# Mutating a minibinder against a Microgenomates thioesterase domain

Target, a thioesterase domain-containing protein from the Microgenomates group: MISICHSRTLAENWQISQNLAMLLELSPMSSIKERLAELEQKELLVESTEKYTIETNIDPYGQHLHHTGSLKLFEKVRTHIFEEHGMPAKMMAEEHGLWGFVYEISVRYSGQIAKGAEVEVTSRIFLSRPALLSFHQTINIDGQDLVEAIVGVALVNRDGKPVIIPDWILNNLRPPESS

Starting binder, 74 residues: MKRYILIIYIYNKKTNEEIIKPNPLFSLISIDDEDVEEFAEYFLSLAKNLVKEMYPEEDFELTYELVEIKEDEQ

Predicted starting complex, target first:
């Protein structure tokens, strides 16, 4: 498949430069370990673990989870966490006009995951900036982390622009207050 | 680990004569793997699904550009 690249006007180049400056504030020079150390200083909203058997997104040789399959699994888990916290994607889109957009991803792939493996996917959600939720996600087998990612997710409105995360969303994610 | 900025461009095919969506979607990719194009295609597919869900009555075409972030050695 051939990707079509369109020529850019001066105005479009200027807008791209402004958006790049925004993205570079997300510490693009940091390793996953350094990014995680920064995240550990932010508010932790959710910590969860889900179990899966690897049966789909297998490489062409039929033996292991394809490397992009790990990203698809992480995405599925993020959607499930929001669902469990009362925020199914349909409600977010239809009632609030909000969609999730992956703004940043760092991934470290440390080992292969065999077809049929039983894995745990861990997820920690941090409020890393007022408009950004950062997910620290891992896939592990028997206590060994095989894929580790940090995924920055913005919520975008109907105009495609990121919004400050509304308090009601944060409150849905946060643990309930003790009485 | 190599790092990239993924820039996704969005065009409205119905208006064909205009570049629509001057606010391209960006993703920063930081990977250990050499095949960054497979990751870019995955994020392009996510963006296509998002745009289709947000604007179901429009006919958008999406393309991408990868810009490697290189740092001075040492």
């Amino acid at each position: 498949m051939i990707s079509i690249c369109h020529s850019r006007t001066l105005a479009e180049n200027w807008q791209i430069s402004q958006n790049l400056a925004m993205l570079l504030e997300l510490s693009p020079m940091s390793s996953i370990k350094e990014r995680l150390a920064e995240l550990e200083q932010k508010e932790l909203l959710v910590e969860s673990t889900e179990k899966y058997t690897i049966e789909t997104n297998i490489d062409p040789y039929g033996q292991h989870l394809h490397h992009t399959g790990s990203l698809k699994l992480f995405e599925k888990v993020r959607t499930h966490i929001f669902e469990e916290h009362g925020m199914p994607a349909k409600m977010m889109a239809e009632e609030h006009g909000l969609w999730g957009f992956v703004y940043e991803i760092s991934v470290r792939y440390s080992g292969q995951i065999a077809k049929g493996a039983e894995v745990e996917v861990t997820s920690r959600i941090f409020l890393s900036r007022p408009a950004l939720l950062s997910f620290h996600q891992t896939i592990n087998i028997d206590g060994q982390d095989l894929v580790e990612a940090i995924v920055g997710v913005a919520l975008v409105n109907r105009d495609g622009k990121p919004v400050i995360i509304p308090d009601w969303i944060l409150n849905n994610l946060r643990p309930p207050e003790s009485s | 680990m190599k790092r990239y900025i993924l820039i996704i461009y969005i065009y409205n095919k119905k208006t064909n004569e205009e570049i629509i969506k001057p606010n391209p979607l960006f993703s920063l990719i930081s990977i250990d793997d050499e095949d960054v194009e497979e990751f870019a295609e995955y994020f392009l597919s996510l963006a296509k699904n998002l745009v289709k869900e947000m604007y179901p009555e429009e006919d958008f075409e999406l393309t991408y550009e990868l810009v490697e972030i290189k740092e001075d050695e040492q």

The site centers on a target strand running from W99 to Y109, flanked by helices and a loop around R158. The binder's second strand pairs with it through backbone hydrogen bonds, and the binder's helix lies alongside.

All structures and outcomes here are computed, with no binding ever measured. Each step is compared with the reference, the best design so far.

## R3L/E38D

What happens with R3L in the binder's first strand and E38D in its helix? Predicted binding is reduced. R3 lies against target M29 and E38 hydrogen-bonds to target H67, but the variant has no reliable pose to show which mutation matters.

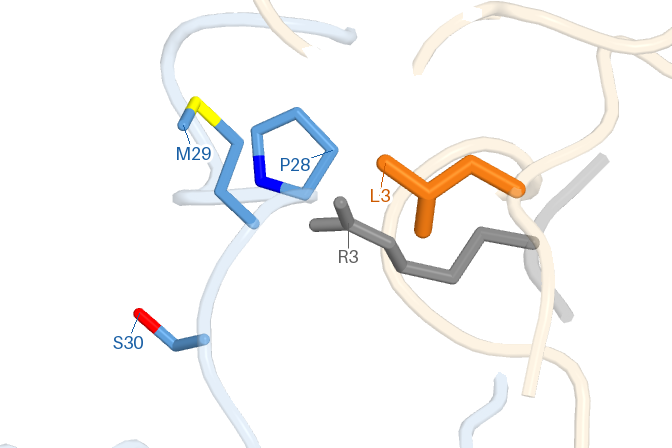
R3L on the reference pose near target P28, M29 and S30, with the old side chain gray, the new orange and target residues blue. In every panel, a dashed line is a polar contact in that particular model; the description keeps to bonds found in a majority of the models.

## R3H/E38D

How does R3H fare with the same E38D? The modelled interaction gets much weaker, and placement is again uncertain. Both pairs remove a long, positive arginine and shorten an acid, so either change could be responsible. Neither pair is kept.

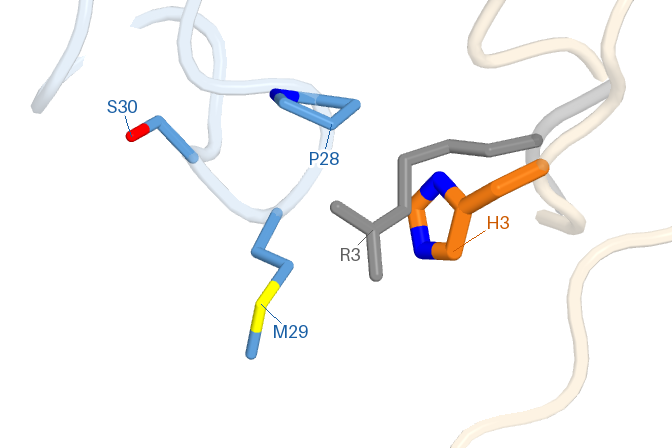
R3H on the reference pose near target P28, M29 and S30.

## F43L

What does F43L do in the helix? It brings a large predicted gain and becomes the reference. Phenylalanine touches target V102 and I105, whereas leucine touches only V102. The pose shifts: binder I29 reaches target I105, E34 meets target Y109, and R3 hydrogen-bonds to the backbone of target S27, although a salt bridge to target R8 disappears. The smaller hydrophobic side chain may let the binder settle more snugly.

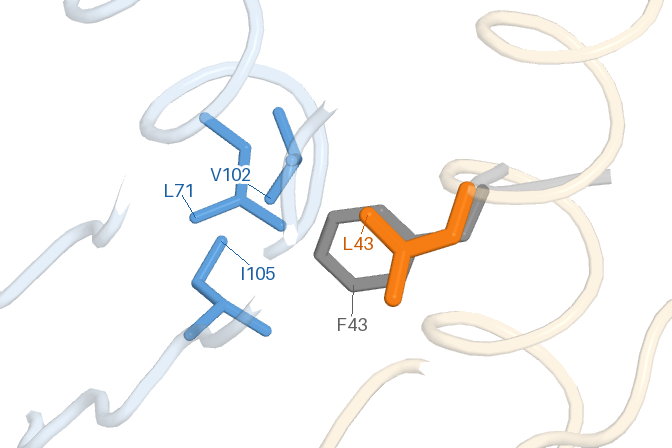
F43L with target L71, V102 and I105.

## P24L/F26N

What about P24L in a loop, with F26N in the second strand? Predicted binding is improved, and both are carried forward. Proline only grazes target N19, while leucine rests against target G160 and K161. Position 26 makes marginal contact near target L23 and F101 with either residue. Elsewhere, binder E53 gains a hydrogen bond to target W99, and D32 loses its salt bridge to target R108. Leucine's reach may help, but neither mutation is tested alone.

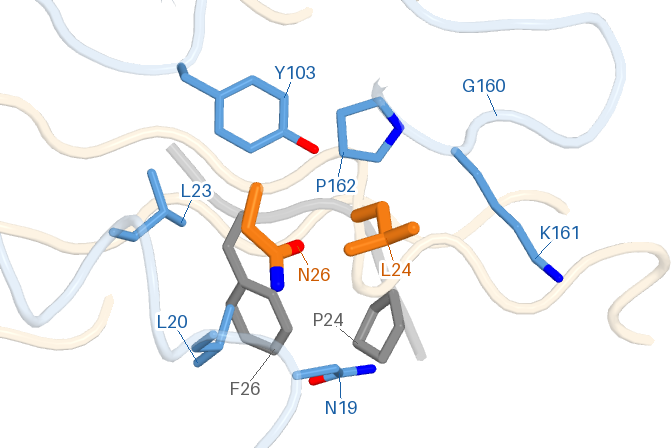
P24L/F26N with target N19, L23, Y103, G160 and K161.

## L50M

How does the helix take L50M? The modelled interaction gets stronger, making this the reference. Methionine keeps leucine's contacts with target W99 and F101 and adds V156. Its longer, flexible side chain probably fits this hydrophobic patch better.

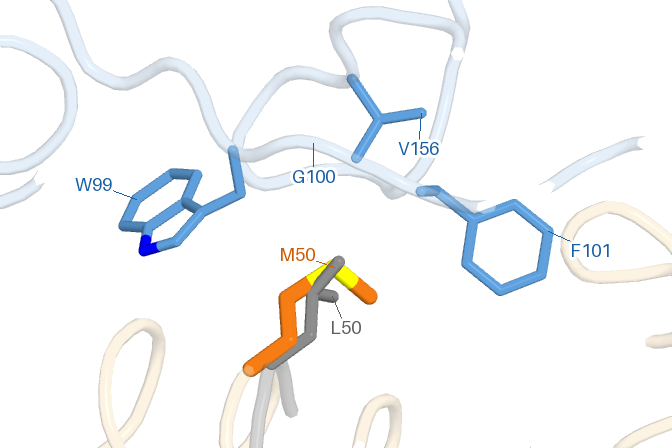
L50M with target W99, F101 and V156.

## S27R/I31D

What follows from S27R/I31D in the second strand? A large predicted loss, with no dependable pose. In the reference, binder S27 hydrogen-bonds to the backbone of target V102, and I31 brushes target V107. A bulky arginine or a charged aspartate could disturb the strand pairing.

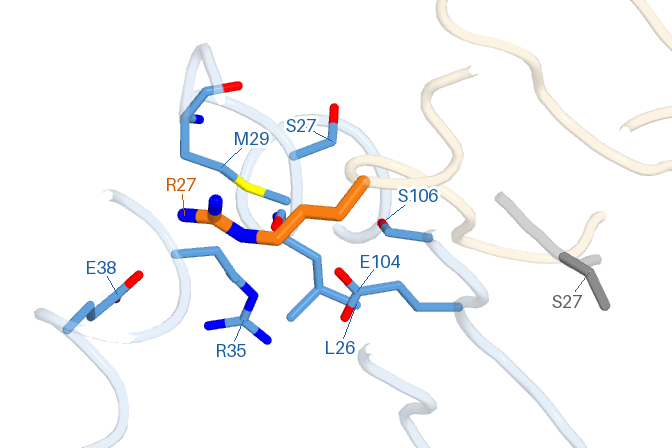
S27R on the reference pose near target L26, E104 and S106.

## I29S

And I29S in that same strand? It is predicted to diminish binding sharply. Isoleucine sits against target I105, and with serine the binder cannot be placed reliably. Serine likely gives up both hydrophobic contact and a branched shape that suits strands.

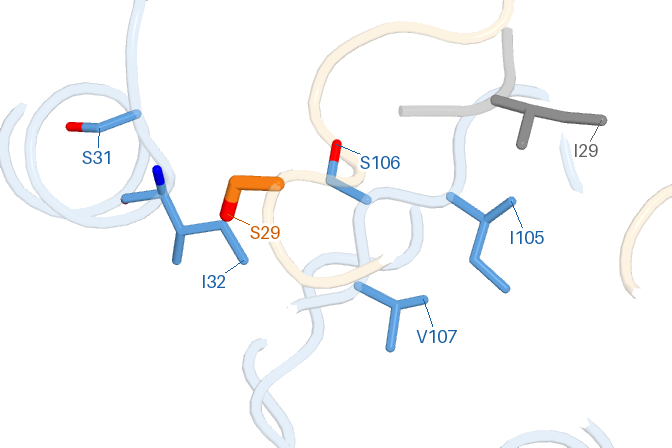
I29S on the reference pose near target I105, S106 and V107.

## M54Y

What comes of M54Y in the helix? It is computed to be unfavorable. Like methionine, tyrosine touches target W99 and R158, and it adds hydrogen bonds to the target backbone at G97, L98, W99 and V156. However, binder M50 loses target F101 and V156, while binder E53 loses its hydrogen bond to W99 and nears the like-charged target E94. The ring seems to cost its neighbors more than it contributes.

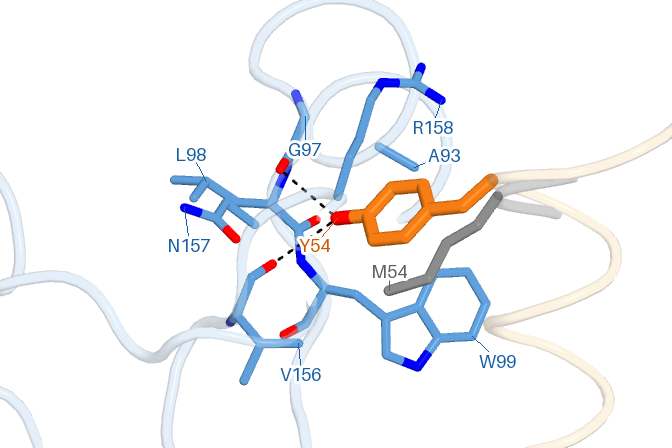
M54Y with target G97, L98, W99, V156 and R158.

## L25I

What is the effect of L25I in the loop? Predicted binding is essentially unchanged, so the reference stays. Both isomers lie against target F101. Binder M50 loses target V156, suggesting that this contact alone is not decisive.

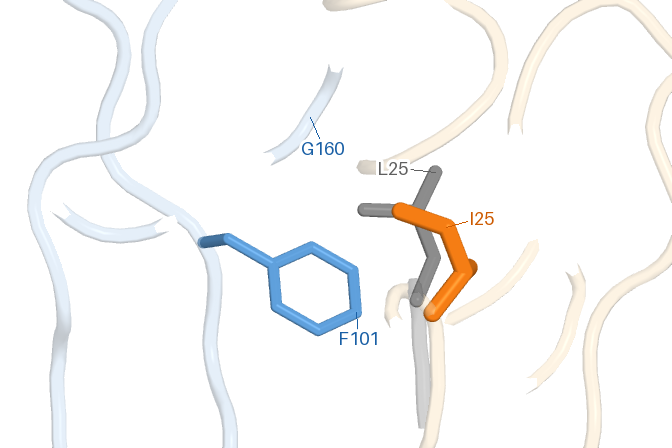
L25I with target F101 and G160.

## L25I/I29S

What if L25I and I29S come together? The modelled interaction gets far weaker, leaving no trustworthy pose in which to assess the contacts with target F101 and I105. The single mutations point to I29S as the cause.

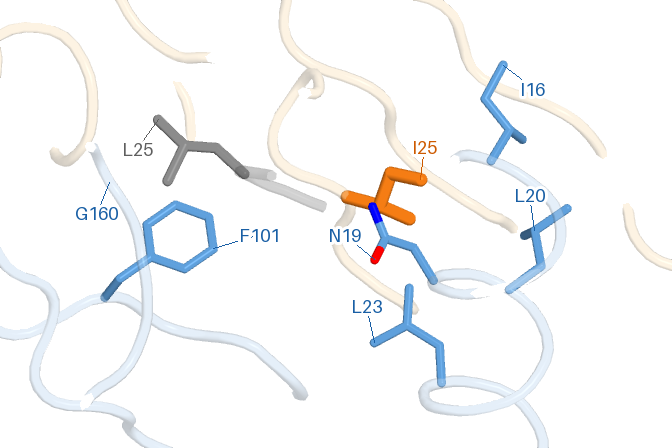
L25I on the reference pose near target F101 and G160.

## Y55F

How does Y55F play out in the loop after the helix? It is computed to be about neutral and is not adopted. Phenylalanine loses tyrosine's hydrogen bond to the backbone of target R158 but still leans on that residue, so the hydroxyl appears dispensable.

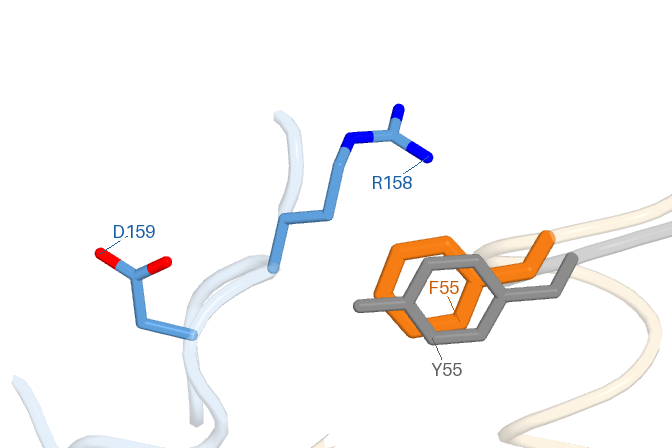
Y55F with target R158 and D159.

## E53I

What does the helix mutation E53I bring? A predicted loss. Glutamate both touches and hydrogen-bonds to target W99, whereas isoleucine only touches it. The pose shifts, and binder M50 parts from target V156. A polar partner probably suits this tryptophan better here.

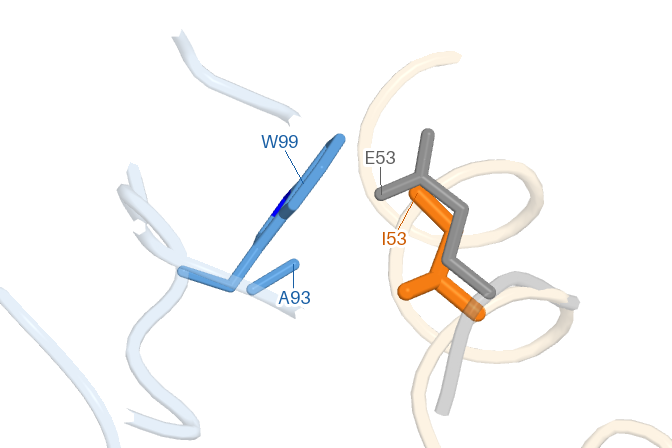
E53I with target A93 and W99.

## L25A/L46E

What about L25A in the loop, with L46E in the helix? Predicted binding is reduced. Alanine scarcely reaches target F101, which leucine covers. L46 only skims target E75 and V102, but glutamate puts a negative charge beside E75. Lost packing, repulsion or both may be responsible.

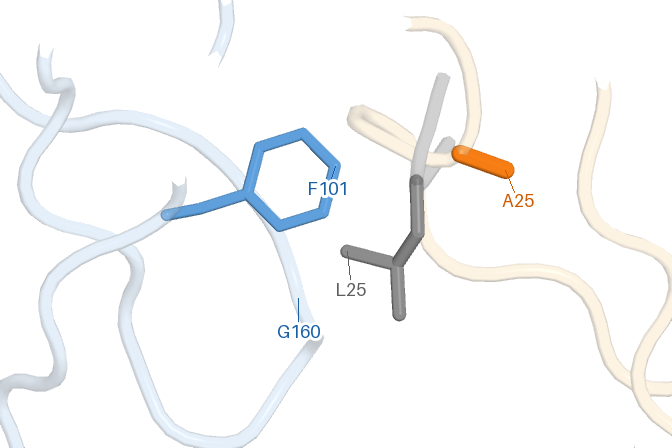
L25A with target F101 and G160.

## R3W/Y55I

How do R3W in the first strand and Y55I after the helix fare? They are computed to be strongly unfavorable, and the pose is uncertain. Tryptophan replaces the arginine that hydrogen-bonds to target S27, and isoleucine replaces the ring against target R158. Their effects cannot be separated.

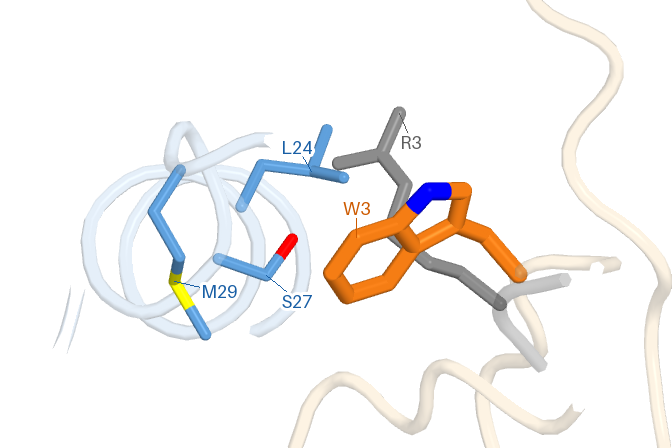
R3W on the reference pose near target L24, S27 and M29.

## K21P/E38D

What happens when the loop mutation K21P accompanies E38D? Predicted binding barely moves, and the reference stands. Position 21 has no lasting target contact either way. E38 now only grazes target H66 and T68, while aspartate hydrogen-bonds to target H67. Aspartate is thus tolerated here, although the binder has changed since the earlier E38D pairs.

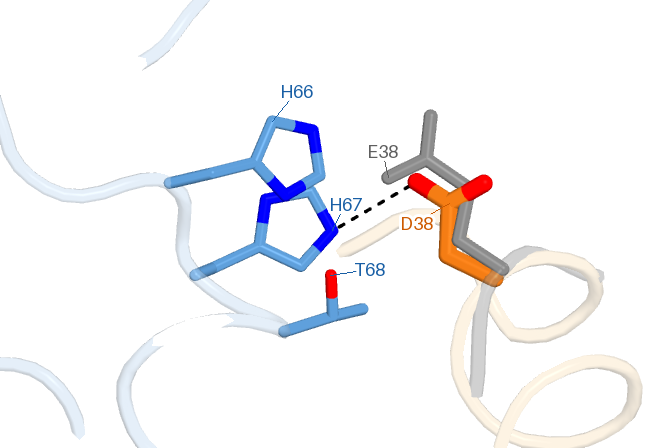
E38D with target H66, H67 and T68.

## What the target wants

The best design carries P24L/F26N/F43L/L50M. Its modelled interface is confident, and predicted binding is much improved over the start.

Final binder: MKRYILIIYIYNKKTNEEIIKPNLLNSLISIDDEDVEEFAEYLLSLAKNMVKEMYPEEDFELTYELVEIKEDEQ

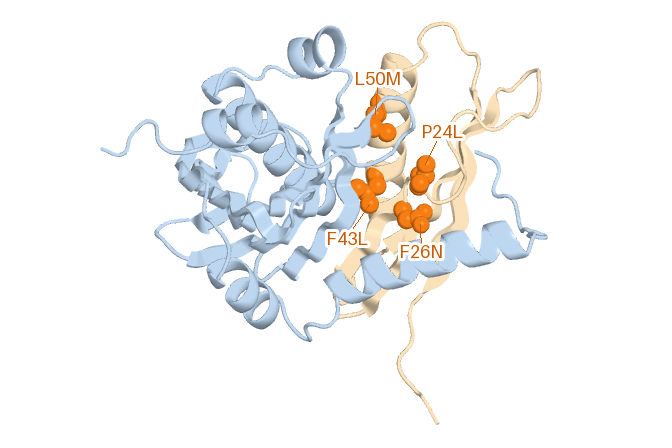
The final complex, target pale blue and binder pale orange, with mutated side chains as orange spheres.

The predictions favor a binder strand, residues 27 to 30, paired along target V102 to V107, with hydrophobic I29 against target I105. In the helix, they prefer leucine to phenylalanine at 43, methionine at 50 for target W99 and F101, and hydrogen-bonding glutamate at 53. Binder F39 and Y42 cover target L71 but go untested. Leucine or isoleucine suits position 25, and either tyrosine or phenylalanine suits 55. L24 and N26 are favored as a pair.

The models argue against serine at 29, tyrosine at 54 and isoleucine at 53. On evidence from paired mutations only, they also discourage replacing R3, adding charges at 27 and 31, shrinking L25, and placing an acid near target E75.